The target is an HD domain-containing protein from the Terrabacteria group. The binder is a nanobody, and its site is a mostly helical surface with a few adjoining loop residues.

Target sequence: MKIPLLEFPLTGRTFDAFKLAREAHRGQVDRAGDPYILHPVYVANLAYRLTKDQADWENYVCAALLHDTVEDTKITLEDLEKSFPKEVTEAVRLLTHSPGKSYLDYVRSIRKSGNSVALMVKFCDLIHNSNLSRLPKVTAGDRKRVEKYKKAKAILAGEM

Starting nanobody: EVQLVESGGGLVQPGGSLRLSCTTSTSLSRLVRMGWYRQAPGKQRELVASILNFGITLYADSMKGRFTISRDNARNTVFLEMNNLTTEDTAVYYCNAIRIDLDLEAYDYWGQGTQVTVSS

Folding the sequences together gives this model.
């Protein structure tokens, strides 16, 4: 498995976001057994590639780096609000899946929000999570998750 | 290899409208992002608008609702509707596409450009 390099500029905000995400996900691993921080970094690299010519590209990169911190770690939205602007923290809030909501309903809520940062990050997230070639062995459960992600992509497109 | 062909440029009076088209050699569903850029003489190329393959659109602030990006998947074509044009909109307009491969590497493709001239 290739370890991704940071493909976006390290500004004050993107450095802070990367550092926070790396510390928050320390010790976590993904389904392929790789350090979990590689996922937010892949998502951020793609978000940067897709937004780098926009004035607000930092918001997309920061939200991508932080998108799983509230969901999967002890970090709270209040913690993020101390260091990041509303454009980033609102996107992370929308990207945080609460336990009482179905995954597809959660994706529908992101679509209905109209929040460009959350929509872009979720799109990049789905591209990365749909990539079965990262896994050493593809299980029936992995294929089922990819079908769920196909439905999620259609919801983001307004097709479901 | 993805080929992009722009059309629809030309000469228009201030206050006028134009519709640019960009036809791709592949299905739009294979391209994660399409965009329109422009470059005026002596200036840097700048983003005008972009659209993701599932329809989310993003605009440069300077366009202030005058421009609309859209797509027609059946014709492999992306459009830029430009309204209330001023001489400041005079530029070569370029179509751009981004494809992501299975290794998550991004590839940019560019059209040849189409000239838009706003002049009385």
């Amino acid at each position: 498995m290739k370890i991704p390099l940071l493909e976006f500029p390290l500004t004050g905000r993107t450095f802070d976001a990367f550092k926070l995400a790396r510390e928050a996900h320390r010790g976590q691993v993904d389904r392929a057994g790789d350090p979990y921080i590689l996922h937010p970094v892949y998502v951020a690299n793609l978000a940067y590639r897709l937004t780098k010519d926009q004035a607000d590209w930092e918001n997309y990169v920061c939200a991508a780096l932080l998108h799983d911190t509230v969901e999967d770690t002890k970090i709270t939205l209040e913690d993020l609000e101390k260091s990041f602007p509303k454009e980033v923290t609102e996107a992370v809030r929308l990207l945080t899946h609460s336990p009482g909501k179905s995954y597809l309903d959660y994706v529908r809520s992101i679509r209905k929000s109209g929040n460009s940062v959350a929509l872009m990050v979720k799109f990049c997230d789905l591209i990365h999570n749909s990539n079965l070639s990262r896994l050493p062995k593809v299980t029936a459960g992995d294929r089922k998750r990819v079908e769920k992600y196909k439905k999620a992509k259609a919801i983001l497109a307004g097709e479901m | 290899e993805v080929q992009l062909v722009e059309s629809g440029g030309g000469l228009v009076q201030p206050g006028g409208s134009l519709r640019l088209s960009c036809t791709t050699s592949t299905s739009l569903s294979r391209l994660v992002r399409m965009g329109w850029y422009r470059q005026a003489p002596g200036k840097q190329r700048e983003l005008v608008a972009s659209i993701l393959n599932f329809g989310i659109t993003l605009y440069a602030d300077s366009m202030k609702g005058r421009f609309t990006i859209s797509r027609d998947n059946a014709r492999n074509t992306v459009f830029l509707e430009m309204n209330n044009l001023t001489t400041e909109d005079t530029a070569v307009y370029y179509c751009n596409a981004i494809r992501i491969d299975l290794d998550l590497e991004a590839y940019d493709y560019w059209g040849q450009g189409t000239q838009v001239t706003v002049s009385s």

Residues are numbered sequentially along each chain, without an antibody numbering scheme. Every structure here is computed, and every effect comes from comparing modelled interfaces, with nothing measured. Each mutant is made from the parent sequence, the best design so far, and judged against it.

Does tyrosine in place of Phe54 make the nanobody bind the target better? No, it is predicted to bind worse. This CDR2 phenylalanine rests against the target's Phe123, Leu156 and Ala157, and tyrosine loses the Leu156 contact. Its added hydroxyl probably suits this nonpolar patch poorly.

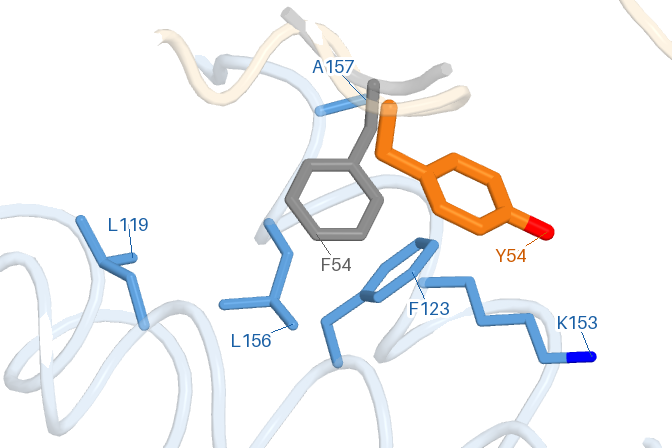
Tyrosine in place of Phe54 near the target's Phe123, Leu156 and Ala157, with the old side chain gray, the new one orange and target residues blue. In every panel, a dashed line is a polar contact in that particular model; the text counts only contacts that most of the models share.

Does leucine in place of Phe54 improve recognition of the target? Yes, predicted recognition improves. Leucine keeps the contacts with the target's Phe123, Leu156 and Ala157, so the gain may come from a smaller, more flexible hydrocarbon fitting the same patch more comfortably. This mutant becomes the parent sequence.

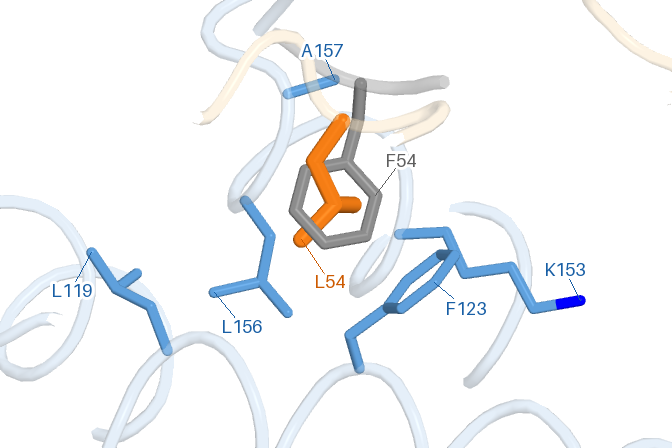
Leucine in place of Phe54, with the target's Phe123, Leu156 and Ala157.

What consequence does asparagine in place of Tyr107 have for binding? Predicted binding becomes weaker. Either residue at this CDR3 position only grazes the target's Arg49, and the mutant even adds a backbone hydrogen bond from the binder's Leu104 to the target's Tyr42. The contacts do not explain the decline.

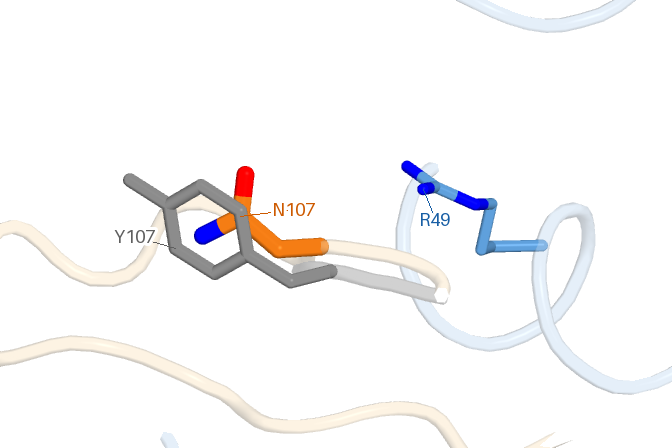
Asparagine in place of Tyr107, with the target's Arg49.

If proline stood in place of Arg33, would binding suffer? Yes, it is predicted to suffer badly. In CDR1, Arg33 lies against the target's Leu50 and hydrogen-bonds to its backbone. With proline, the complex can no longer be modelled reliably. Proline restricts the backbone and lacks an amide hydrogen, so it may distort this part of the nanobody.

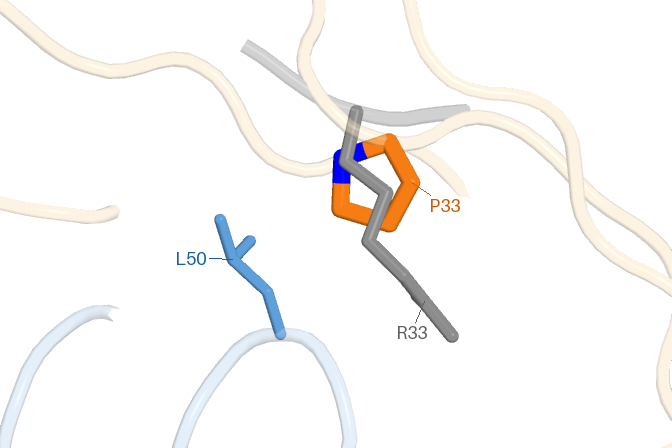
Proline in place of Arg33, with the target's Leu50.

Does valine in place of Ala106 make the binder hold the target better? No, it is expected to bind far worse. This CDR3 alanine touches the target's Arg49 and hydrogen-bonds to it through the binder's backbone. Valine keeps the touch without the bond. Its branched side chain may be too bulky for such close quarters.

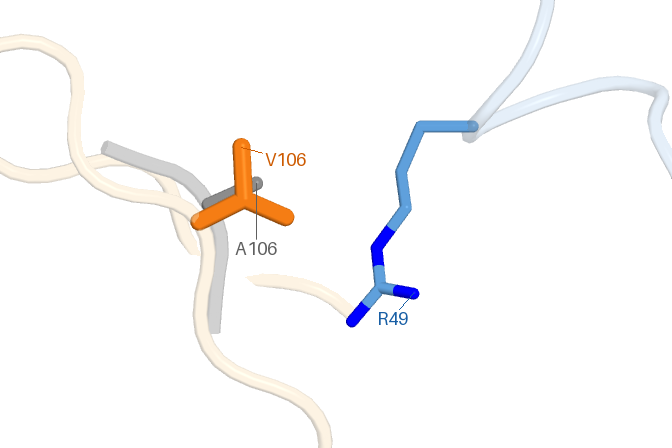
Valine in place of Ala106, with the target's Arg49.

Does histidine in place of Leu54 confer better recognition? No, computed recognition worsens sharply. Leucine's contacts with the target's Phe123, Leu156 and Ala157 give way to a complex with no dependable arrangement. A polar ring probably finds too few hydrogen-bonding partners on that greasy surface.

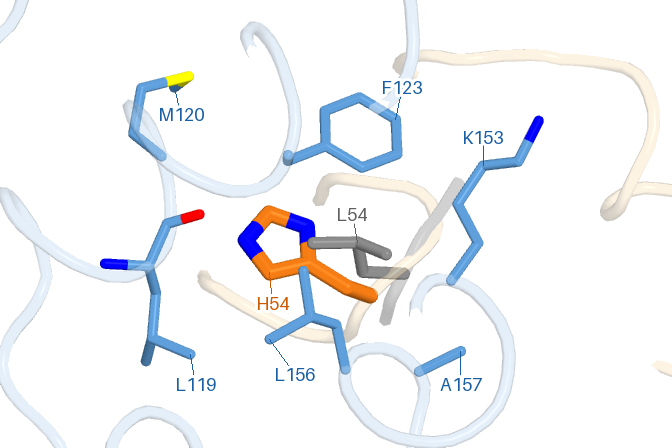
Histidine in place of Leu54, with the target's Phe123, Leu156 and Ala157.

What does glycine in place of Leu52 do to binding? Binding becomes much weaker in the prediction. This CDR2 leucine nestles against the target's Met120 and Phe123, and with glycine the nanobody's position is uncertain. Removing the side chain likely takes away an important hydrophobic contact and may also loosen the loop.

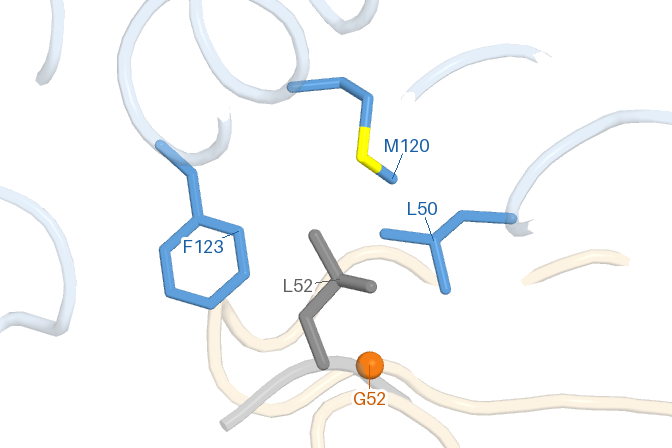
Glycine in place of Leu52, with the target's Leu50, Met120 and Phe123.

Would binding suffer with tyrosine in place of Ile56? Yes, the predicted loss is large. This CDR2 isoleucine touches the target's Leu119, while tyrosine reaches both Leu119 and Ser116. The binder's Leu104 also gains a backbone hydrogen bond to the target's Tyr42. These added contacts do not account for the loss, though the large, polar-tipped ring may fit awkwardly.

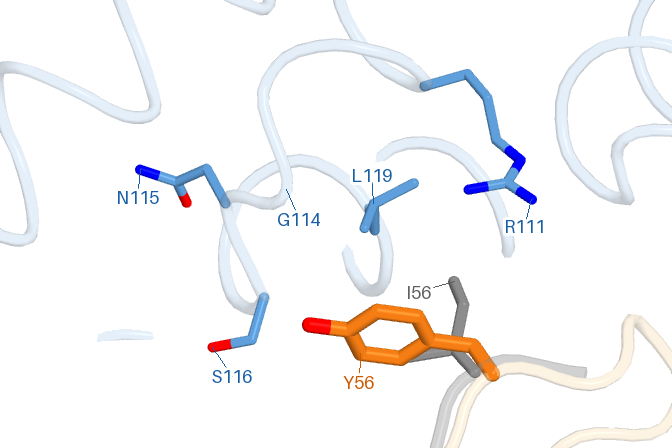
Tyrosine in place of Ile56, with the target's Arg111, Ser116 and Leu119.

Does valine in place of Leu102 make the nanobody bind better? No, predicted binding stays about the same. This CDR3 residue hydrogen-bonds to the target's Asn131 and Ser133 through its own backbone, which valine does too. That probably explains why shortening the side chain matters little. The parent sequence keeps leucine.

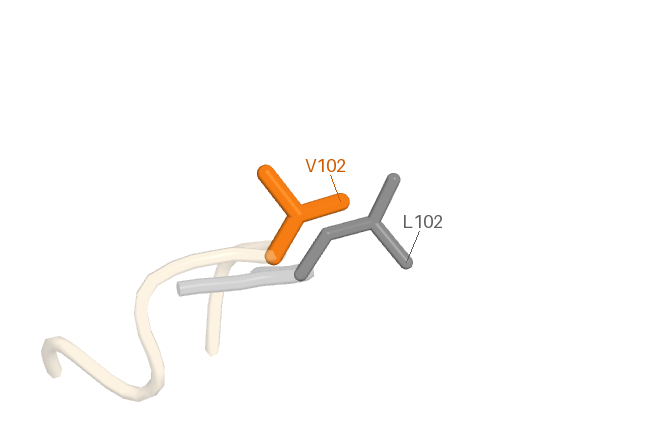
Valine in place of Leu102, with no target residue close enough to be drawn.

Does methionine in place of Leu58 improve recognition? No, modelled recognition is essentially unaffected. In CDR2, Leu58 only brushes the target's Gln54, Tyr60, Ser116 and Met120. The longer methionine settles more fully against Gln54 and Met120, but that closer contact brings no clear benefit, and the edit is not kept.

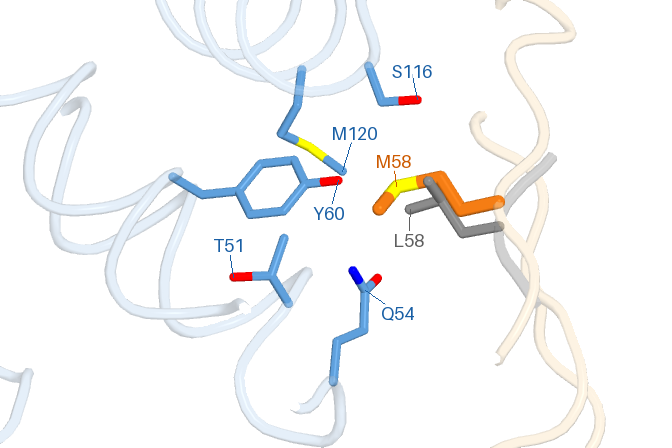
Methionine in place of Leu58, with the target's Gln54, Tyr60, Ser116 and Met120.

What follows for binding from proline in place of Asn53? Binding is expected to weaken. Both residues at this CDR2 position lie against the target's Phe123, so the contacts offer no explanation. Proline may constrain the loop between the binder's Leu52 and Leu54, which both meet that same ring.

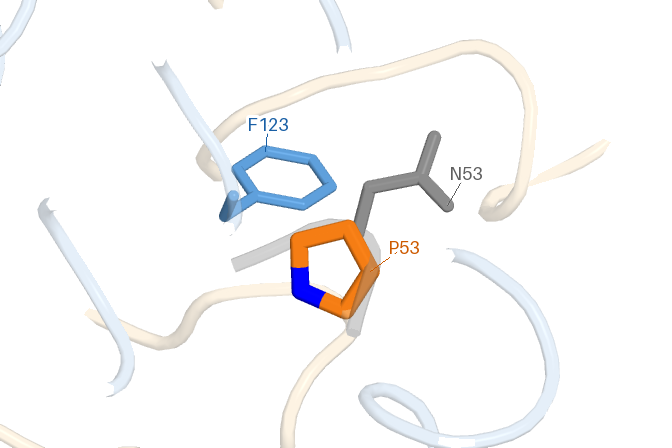
Proline in place of Asn53, with the target's Phe123.

If aspartate stood in place of Leu54, would binding suffer? Yes, predicted binding suffers severely. Where leucine covers the target's Phe123, Leu156 and Ala157, aspartate leaves no trustworthy model of the complex. Pressing a charge against nonpolar side chains means stripping away its water for little return, a likely cost here.

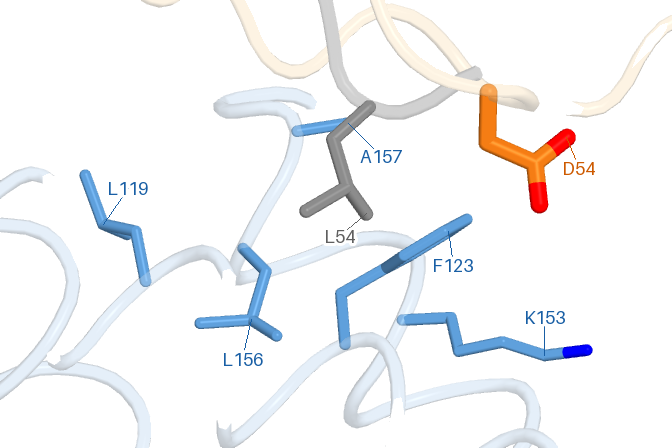
Aspartate in place of Leu54, with the target's Phe123, Lys153, Leu156 and Ala157.

Does leucine in place of Ile56 make the binder hold the target better? Yes, predicted binding goes up. Leucine keeps the contact with the target's Leu119 and adds Met120. Moving the branch one carbon farther out seems to reach more nonpolar surface without tyrosine's bulk or hydroxyl. The parent sequence now carries Leu54 and Leu56.

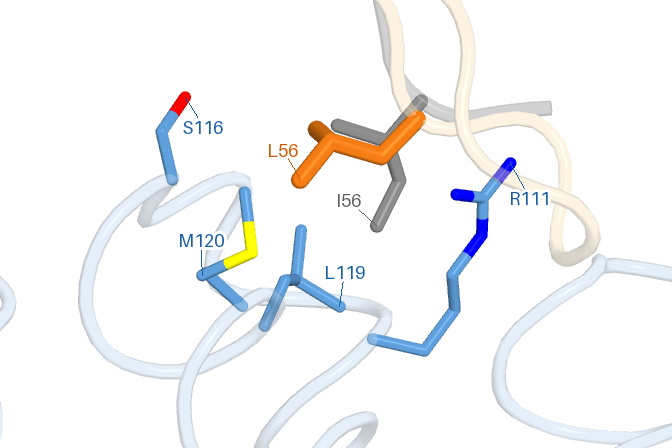
Leucine in place of Ile56, with the target's Ser116, Leu119 and Met120.

Does isoleucine in place of Leu54 confer improved recognition? Yes, computed recognition improves. Isoleucine retains the target's Phe123, Leu156 and Ala157 and also meets Lys153, perhaps along its hydrocarbon stem. The binder's Leu58 gains contact with the target's Tyr60 as well. Since the two isomers are equally large, shape is the likely advantage. The parent sequence now carries Ile54 and Leu56.

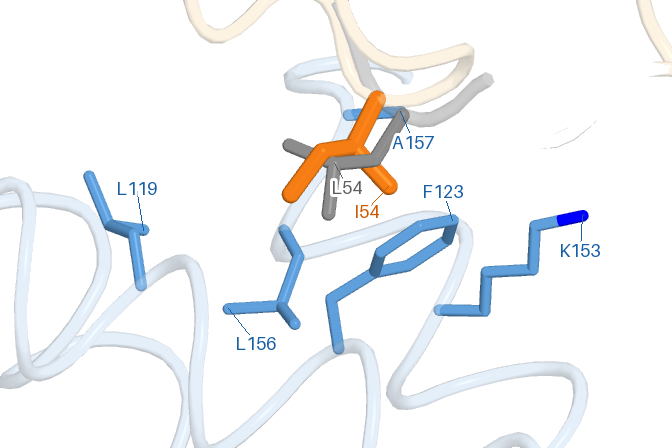
Isoleucine in place of Leu54, with the target's Phe123, Lys153, Leu156 and Ala157.

What consequence does phenylalanine in place of Arg33 have? Hardly any, as predicted binding is about unchanged. Phenylalanine still lies against the target's Leu50 but cannot hydrogen-bond to its backbone. The binder's Val32 gains contact with the target's Ile127, while the binder's Ile98 loses Leu50. Arginine stays, though its hydrogen bond appears dispensable, which suggests that proline's trouble lies in the backbone or in lost packing.

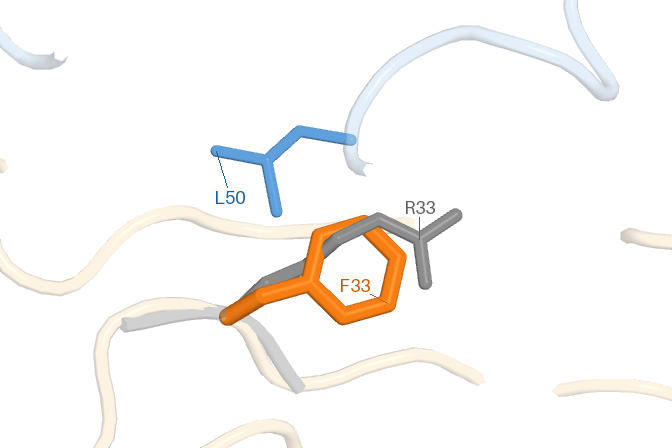
Phenylalanine in place of Arg33, with the target's Leu50.

Would binding suffer with serine in place of Ala106? No, it is predicted to hold steady. Serine loses alanine's backbone hydrogen bond and only skims the target's Arg49, and the binder's Asp108 loses its salt bridge to that arginine. The binder's Leu104 trades its packing and backbone bond with the target's Tyr42 for a backbone bond to Arg49 and contact with His128, which may compensate. Since serine and valine both lose alanine's bond, bulk is the likelier cause of valine's decline. Alanine is retained.

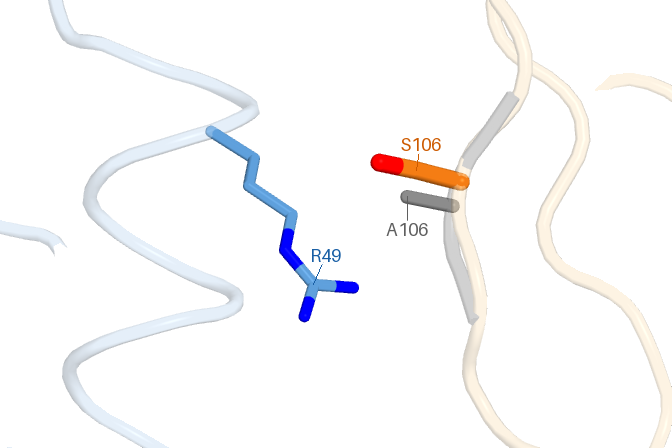
Serine in place of Ala106, with the target's Arg49.

Does phenylalanine in place of Leu104 make the nanobody bind better? No, modelled binding stays about level. This CDR3 leucine touches the target's Tyr42 and Asn131, with a backbone hydrogen bond to Tyr42. Phenylalanine leaves Tyr42 and lies against Ile127, His128, Asn131 and Arg134. Backbone bonds from the binder's Leu102 to the target's Ser133, and from the binder's Ala106 to the target's Arg49, also disappear. Broader packing may just offset the lost bonds, and leucine stays.

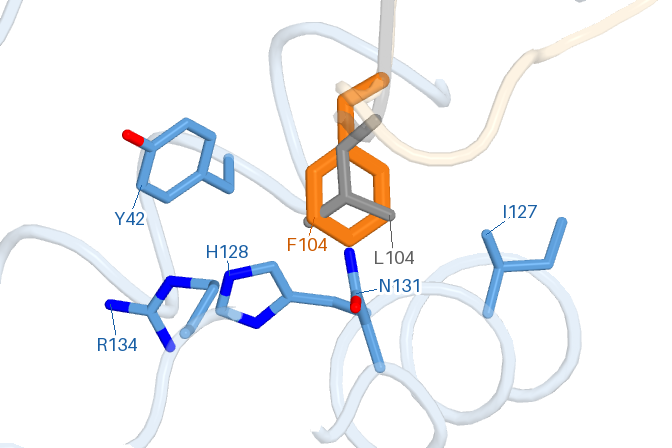
Phenylalanine in place of Leu104, with the target's Tyr42, Ile127, His128, Asn131 and Arg134.

Does arginine in place of Leu52 improve recognition? No, predicted recognition is far worse. Leucine sits against the target's Met120 and Phe123, whereas arginine yields no reliable placement of the nanobody. Together with glycine, this suggests that the position needs a hydrophobic side chain of about leucine's size.

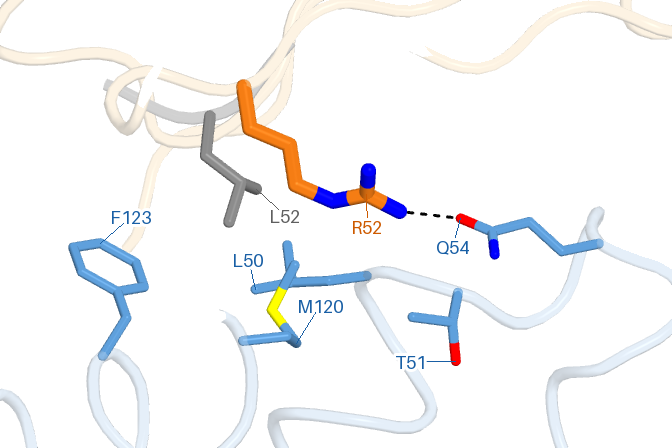
Arginine in place of Leu52, with the target's Leu50, Gln54, Met120 and Phe123.

The best design overall has isoleucine in place of Phe54 and leucine in place of Ile56. It is predicted to bind far better than the starting nanobody, and its interface is modelled with confidence.

Final nanobody: EVQLVESGGGLVQPGGSLRLSCTTSTSLSRLVRMGWYRQAPGKQRELVASILNIGLTLYADSMKGRFTISRDNARNTVFLEMNNLTTEDTAVYYCNAIRIDLDLEAYDYWGQGTQVTVSS

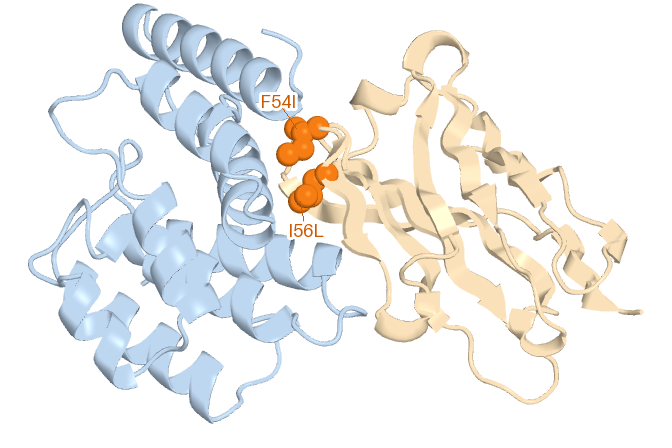
The whole final complex, with the target pale blue, the binder pale orange and the side chains that differ from the start as orange spheres.

For this target, the predictions favor branched hydrocarbon side chains in CDR2: Leu52 against the target's Met120 and Phe123, Ile54 against Phe123, Lys153, Leu156 and Ala157, and Leu56 against Ser116, Leu119 and Met120. They also favor a small residue at binder position 106, beside the target's Arg49, and tyrosine over asparagine at 107. The binder's Tyr37 hydrogen-bonds to the target's Asp53, and its Ile98 and Ile100 meet the target's Leu50 and Leu46 respectively, though these positions remain untested.

There is some latitude at binder positions 33, 58, 102 and 104, where phenylalanine, methionine, valine and phenylalanine respectively make little predicted difference. The predictions argue against polar or charged groups at 54, glycine or arginine at 52, tyrosine at 56, valine at 106 and proline at 33 or 53. They favor a close fit to the nonpolar surface around the target's Phe123 over simply adding contacts.